The starting design is a 63-residue minibinder with two helices joined by a loop rich in aspartate. Its target is a Dyadobacter cAMP-binding domain, of the kind found in CRP and in regulatory subunits of cAMP-dependent protein kinases. All structures and changes in binding described here are predictions, not measurements.

Target: MDKLLKELKRHILISENLVGSITLKTEKYHVKAKQKLLVPNVNQEHLLFVVSGIARNYYISDTREWTSRFFQPGDFVLSIDNFLFDLPCTEFIESCTPMEVIRTSKADYKQLFIDYPELNIVARNIADERLKANNDRMYSWRMLSAAERYDEFVRAYPNICKQVQIQHIASYLDISPYNLSRIRSMKL

Starting design: SMKKLRAKFLLKQARYLLLKAATYGDDDDDDDDDDSSSSDRAYRRFLISNAVEFLRVALEELD

A model of the two together, with the target as the first chain:
């Protein structure tokens, strides 16, 4: 709860009524490592906030995985297409580690935004942060070498580097697992 | 291939930005305040501009 409130306070002033409503409409939930949180053609019924642990969002094509995003403490976990727009889900979300999350039902999420319109400021700021992250990632794909992409990743996400399997990091960076292993060994 | 998956991701991001731009500020249609209306138009342009960039890069990935 304290981490969720701290994240919200980065963006808005929080009333006692909002704290009370969030407390009533949320619950702690424990996730095992390598647990599927979302799979294609299944509706996402809960918004998750990460208190501890790491998850990844990925796509599969012809047995190959491509990791589109990691989620770490302080992040909200959702399929934008399905959770926000009720479009068919085409993505996977899976825990990389054991996780502690705070979860809210889709109905309660919608009601909170009706009752507390200031939450739209939070949503906008988080969406803008994601937009910047996606722009930086496009630049990285197009302009940086494999070694430079890894260096940037280690600086930006040191905790993910320590806790996530190399093949998932390699997929995210668009580097073969063999080449990434080689790059990492050269930096020890 | 990784290019097709990246293009699909970028197309979804562009769609998201366009959906946001289409609905941003709709609830304040009766407000004629130029400062608020100008800020809303600027943010919508920002969203659309970024969506166009994601589309452009997605098309390059598919070549």
């Amino acid at each position: 709860m304290d981490k969720l409130l701290k994240e919200l306070k980065r963006h808005i002033l929080i009333s006692e009524n909002l704290v009370g409503s969030i407390t009533l409409k949320t619950e702690k939930y424990h996730v095992k490592a390598k647990q599927k949180l979302l799979v294609p053609n299944v509706n996402q019924e809960h918004l998750l906030f990460v208190v501890s642990g790491i998850a990844r969002n990925y796509y599969i094509s012809d047995t190959r995985e491509w990791t589109s995003r990691f989620f770490q403490p302080g992040d909200f976990v959702l399929s934008i297409d399905n959770f926000l727009f009720d479009l068919p889900c085409t993505e996977f979300i899976e825990s990389c580690t054991p996780m502690e999350v705070i979860r809210t039902s889709k109905a309660d999420y919608k009601q909170l935004f009706i009752d507390y319109p200031e939450l739209n400021i939070v949503a906008r700021n988080i969406a803008d942060e994601r937009l910047k992250a996606n722009n930086d990632r496009m630049y990285s794909w197009r302009m940086l070498s494999a070694a430079e992409r890894y260096d940037e990743f280690v600086r930006a996400y040191p905790n993910i580097c320590k806790q996530v399997q190399i093949q998932h990091i390699a997929s995210y960076l668009d580097i073969s697992p063999y080449n990434l292993s080689r790059i990492r060994s050269m930096k020890l | 291939s990784m290019k097709k998956l990246r293009a699909k991701f970028l197309l979804k991001q562009a769609r998201y930005l366009l959906l946001k731009a289409a609905t941003y500020g709709d609830d304040d249609d009766d407000d004629d305040d130029d400062d608020s209306s100008s800020s809303d138009r600027a943010y919508r342009r920002f969203l659309i501009s970024n969506a166009v960039e994601f589309l452009r890069v997605a098309l390059e990935e598919l070549d």

The binder's first helix lays Phe9 against target Trp66, Ser68 and Asn134, and Leu10 against Met138 and Trp141. Its Arg6 pairs with target Asp174, and its Lys12 and Arg15 with Asp81. The second helix follows a helical stretch of the target from Arg124 to Arg142, presenting Tyr43, Phe46, Phe54 and Val57.

## Mutant 1

Leu5Lys, Arg6Ile and Phe9Asn, all in the first helix, are together predicted to be severely damaging. They replace three side chains that lay against target Trp66, removing an aromatic ring and the charge that paired with Asp174. The mutant has no reliable bound model, and no single mutation can be blamed.

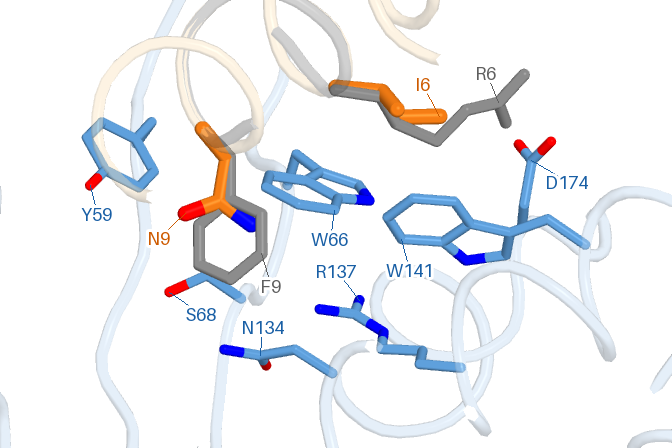
Phe9Asn and Arg6Ile overlaid on the earlier pose, with old side chains gray, new ones orange, and target residues, including Trp66, Trp141 and Asp174, blue. Dashes in these pictures mark polar contacts in a single prediction; the text goes by what most predictions agree on, which may be fewer bonds.

## Mutant 2

Combining Lys8His, Tyr16Trp and Val57Glu in the starting design is predicted to be highly damaging. Lys8 only grazed the target, but Tyr16 rested on target Ile80 and Phe85, and Val57 on Met138 and Arg142. A larger ring or a charge beside methionine may fit poorly, although the new contacts cannot be modelled with confidence.

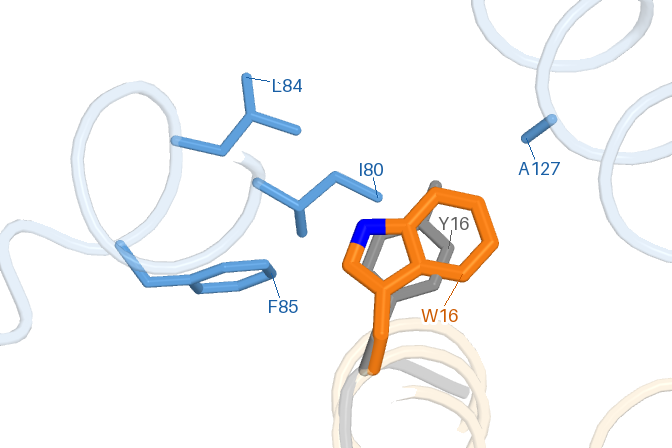
Tyr16Trp superimposed on the earlier pose, near target Ile80, Leu84 and Phe85.

## Mutant 3

The starting design next receives Lys12Ala, Tyr43Ile and Val57Leu, a set predicted to be strongly damaging. Alanine cannot reproduce the lysine's salt bridge to target Asp81, nor isoleucine the tyrosine's hydrogen bond to Asp128, while leucine changes the shape offered to Met138. These are only possible causes, since the mutant's placement is uncertain.

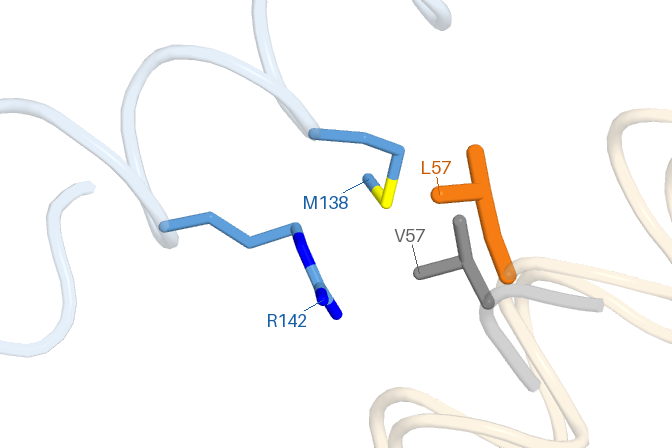
Val57Leu beside target Met138 and Arg142.

## Mutant 4

On its own, Leu5Gln is predicted to be advantageous. Leucine lay against target Ser61 and Trp66; glutamine keeps the Trp66 contact and hydrogen-bonds to Ser61. Nearby, binder Phe9 gains contact with target Trp141, while binder Arg6 leaves Trp66. This partly polar strand surface may be a poor setting for leucine. The mutant becomes the running best.

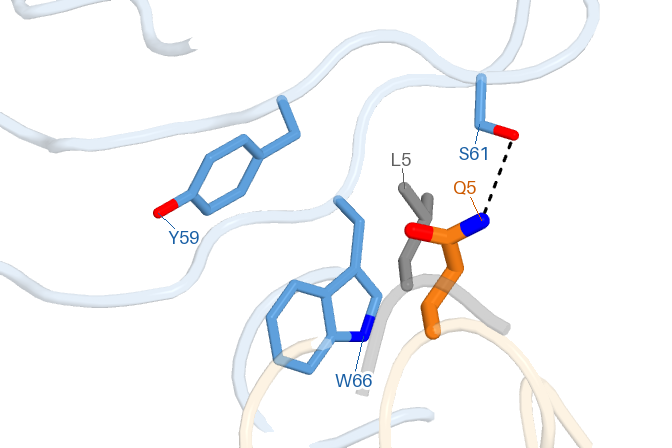
Leu5Gln with target Tyr59, Ser61 and Trp66.

## Mutant 5

Adding Phe9Trp, Lys20Leu, Ser39Asp and Asp40Asn is predicted to be advantageous, and all four are carried forward. The larger ring at position 9 trades target Trp66 for Arg137 while retaining Ser68, Asn134 and Trp141. In the second helix, Asp39 forms a salt bridge to target Arg124, where serine had no lasting partner. Position 20 remains marginal and position 40 makes no steady contact. The ring and the charge pair are plausible contributors, but neither is tested alone.

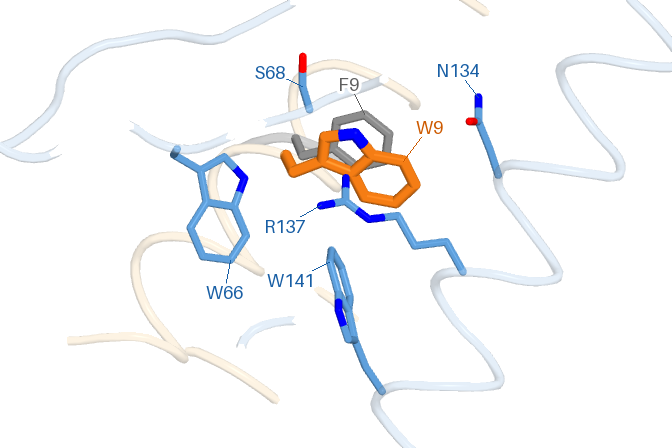
Phe9Trp among target Trp66, Ser68, Asn134, Arg137 and Trp141.

## Mutant 6

Gln5Gly is predicted to be tolerated, with no clear change, so the running best keeps glutamine. That side chain touched target Trp66 and bonded to both Tyr59 and Ser61. Glycine bonds to Tyr59 through its backbone, and binder Lys12 gains contacts with target Tyr59 and Thr90. The earlier gain at position 5 may therefore owe as much to removing leucine as to adding an amide.

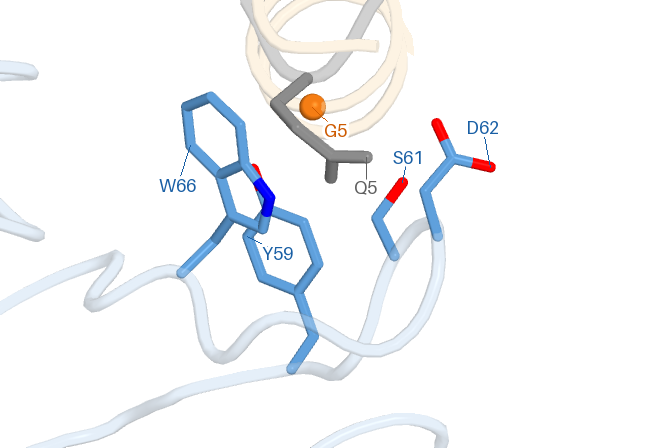
Gln5Gly near target Tyr59, Ser61 and Trp66.

## Mutant 7

In the second helix, Phe54Ile is predicted to be damaging. Phenylalanine spans target Leu131, Asn134, Asn135 and Met138, whereas isoleucine reaches only Met138. Binder Gln5 and Arg6 also lose hydrogen bonds. The broad ring appears to cover neighbouring turns of the target helix in a way that a shorter, branched side chain cannot, even though both are hydrophobic.

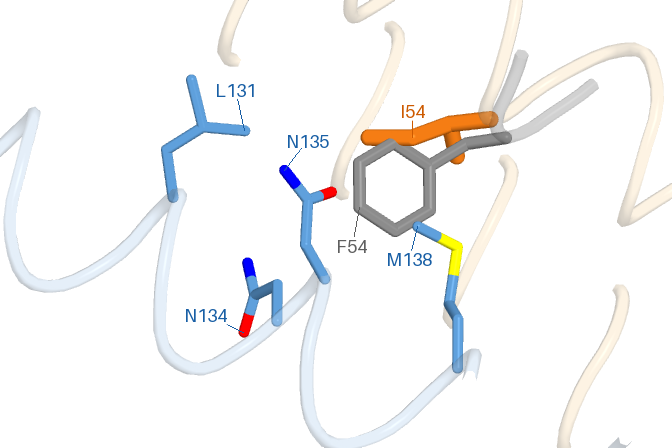
Phe54Ile facing target Leu131, Asn134, Asn135 and Met138.

## Mutant 8

Together, Gln5Ser, Lys12Arg and Arg15Leu are predicted to be tolerated, bringing no net gain, and are not retained. Ser5 stays against target Trp66 but lacks the bond to Ser61. Leu15 gives up a salt bridge to target Asp81, while Arg12 pairs with both Asp81 and Glu91, where lysine in the running best reaches only Glu91. One basic residue may thus compensate for another.

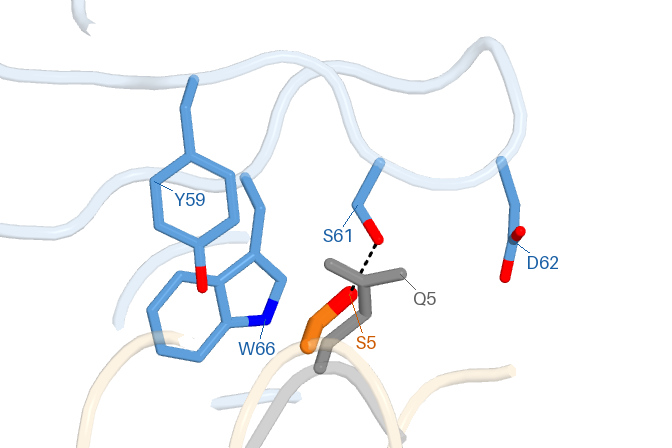
Gln5Ser alongside target Tyr59, Ser61, Asp62 and Trp66.

## Mutant 9

The first-helix combination Met2Asn, Lys8Arg and Tyr16Asp is predicted to be advantageous and becomes the running best. Asn2 hydrogen-bonds to target Asp174, which methionine only brushed. Arg8 keeps the contact with target Tyr59 and adds a salt bridge to Glu91, as binder Lys12 switches to Asp81. Asp16 still touches target Ile80, but loses Phe85 and sits near the like charge of Asp81. Its contacts do not explain the gain, and the other mutations may be offsetting a cost.

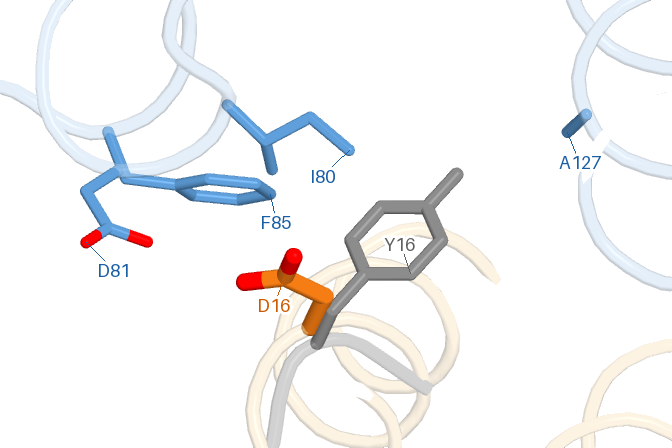
Tyr16Asp with target Ile80, Asp81 and Phe85.

## Mutant 10

A mutant bearing Gln5Gly, Arg8Lys, Trp9Phe and Leu10Ala makes a change that is predicted to be damaging. Gly5 loses the glutamine's hydrogen bonds, Lys8 loses target Tyr59 and Glu91, and Ala10 scarcely reaches Met138. Phe9 still fills its site, but has no ring NH to bond with the backbone of target Ser68. Since glycine was tolerated earlier, the other three mutations are likelier causes.

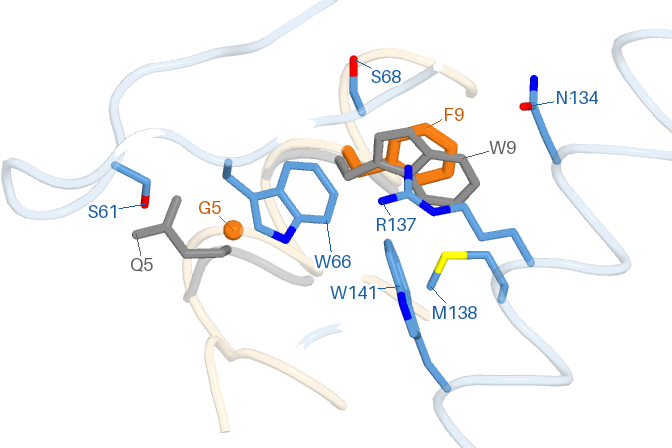
Trp9Phe and Gln5Gly near target Ser61, Trp66, Ser68 and Trp141.

## Mutant 11

Asn2Arg, Trp9Leu and Tyr43Asp are jointly predicted to be severely damaging. No dependable bound arrangement emerges, so only the old contacts offer clues. The asparagine that bonded to target Asp174 is gone, as are two well-packed aromatic rings. Aspartate at binder position 43 might also repel target Asp128, the tyrosine's hydrogen-bond partner.

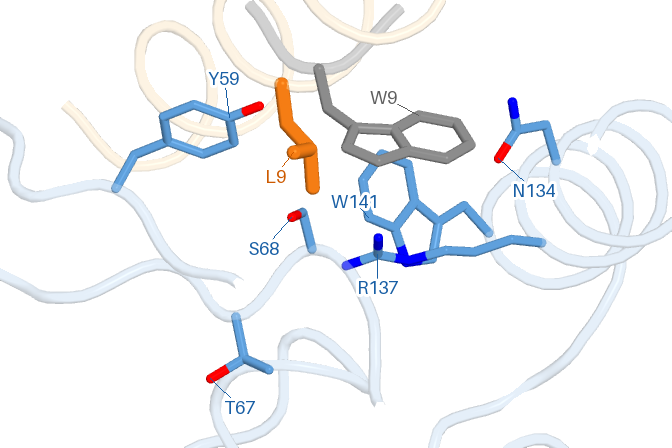
Trp9Leu among target Ser68, Asn134, Arg137 and Trp141.

## Mutant 12

The single mutation Phe46His is predicted to be tolerated, with essentially no effect. Histidine rests on target Leu131 as phenylalanine does, suggesting that a smaller, more polar ring suffices at this second-helix position. The running best is unchanged.

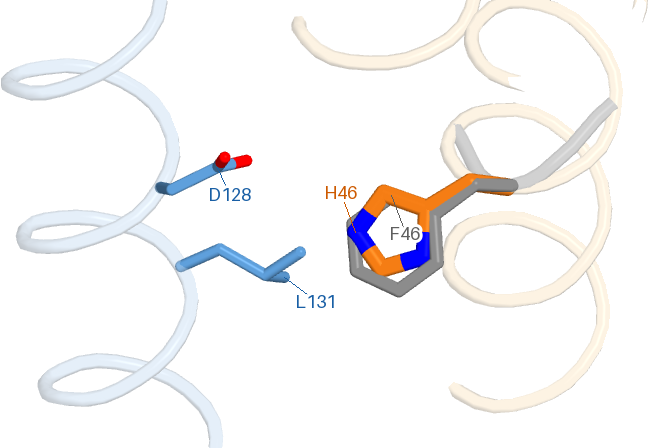
Phe46His beside target Asp128 and Leu131.

## Mutant 13

Asp32Pro in the loop, with Val52Ile and Glu53Asn in the second helix, is predicted to be tolerated but neutral. Positions 32 and 52 have no persistent target contact before or after, and position 53 only skims the surface around target Met138. Their small part in the interface probably explains the result. None is kept.

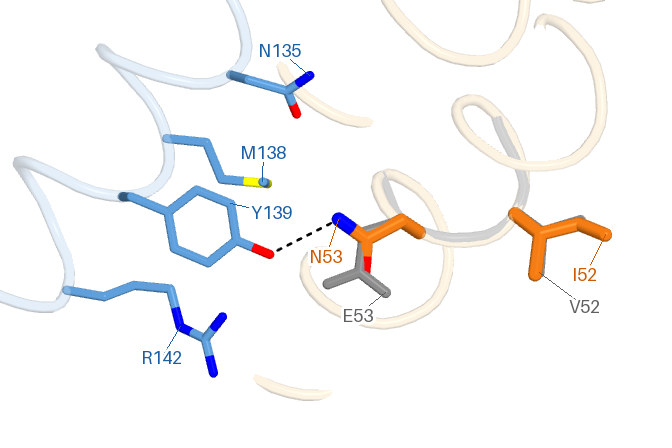
Glu53Asn and Val52Ile with target Asn135, Met138 and Arg142.

## Mutant 14

Introducing Thr23Met, Phe46His and Ser49Ala is predicted to be tolerated, leaving the running best in place. Met23 lies against target Phe85 as threonine did, and position 49 still has no steady partner. His46 keeps target Leu131 and here adds a hydrogen bond to Asp128. An extra bond need not help, perhaps because both partners must give up water to form it.

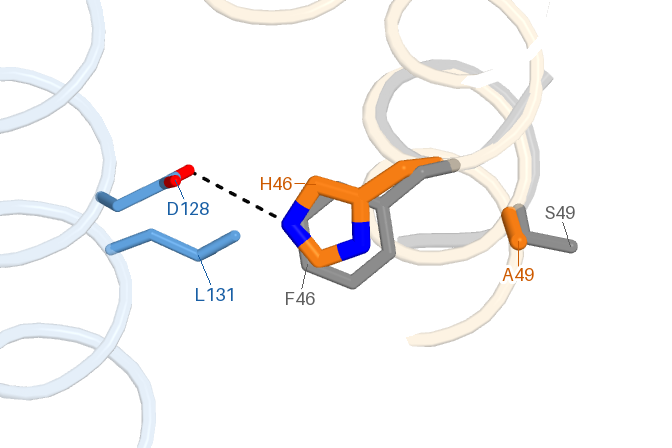
Phe46His and Ser49Ala with target Asp128 and Leu131.

## Mutant 15

In the first helix, Arg6Lys, Arg8Glu and Leu17Ser are together predicted to be damaging. Lys6 preserves the salt bridge to target Asp174 but loses the bond to the Trp141 backbone. Glu8 exchanges target Tyr59 and Glu91 for a hydrogen bond to Ser61, and Ser17 no longer reaches Leu131. Charge reversal and lost hydrophobic packing could both contribute.

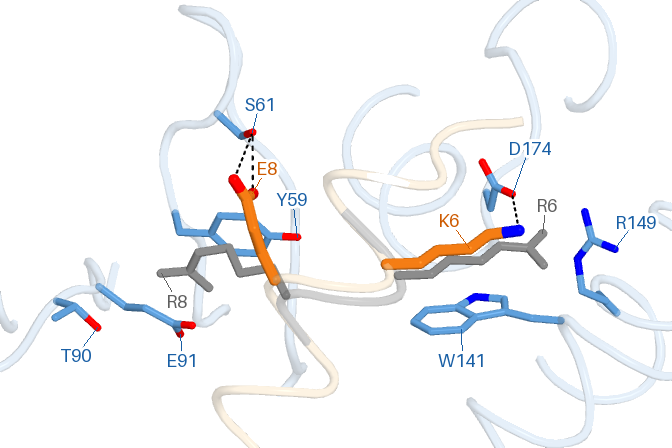
Arg6Lys and Arg8Glu near target Tyr59, Ser61, Glu91, Trp141 and Asp174.

## The resulting design

The overall best is mutant 9, which is predicted to bind far better than the starting design and has a confidently modelled interface. It carries Met2Asn, Leu5Gln, Lys8Arg, Phe9Trp, Tyr16Asp, Lys20Leu, Ser39Asp and Asp40Asn.

Final design: SNKKQRARWLLKQARDLLLLAATYGDDDDDDDDDDSSSDNRAYRRFLISNAVEFLRVALEELD

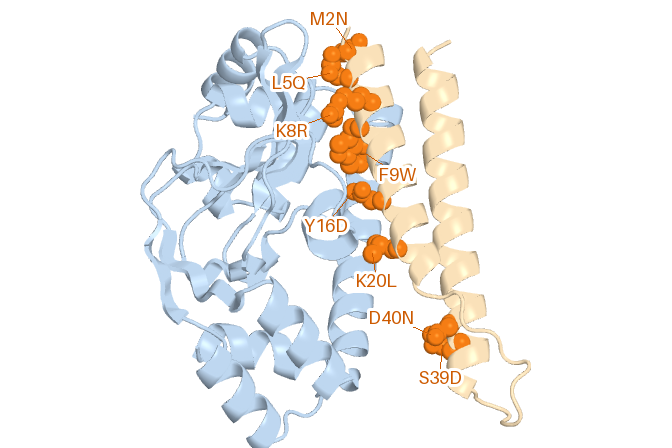
The final complex, with the target pale blue, the binder pale orange, and side chains that differ from the start as orange spheres.

The predictions favor large aromatic and aliphatic side chains along the target surface from Leu131 to Trp141. Binder Phe54 has the clearest support, from a single mutation. Trp9, Leu10 and Leu17, along with Tyr43 against target Arg124 and Asp128, are supported only by combined mutations.

Around this core, the favored design offers complementary polar groups: Asn2 and Arg6 for target Asp174, Arg8 for Glu91, a basic residue at position 12 or 15 for Asp81, and Asp39 for Arg124. Binder position 5 prefers glutamine to leucine and also accepts glycine or serine, while position 46 accepts either phenylalanine or histidine. The predictions argue against replacing the rings at positions 9, 43 and 54 with smaller nonaromatic side chains, trimming the leucines at 10 and 17, or placing acids at 8 and 43, which face acids on the target.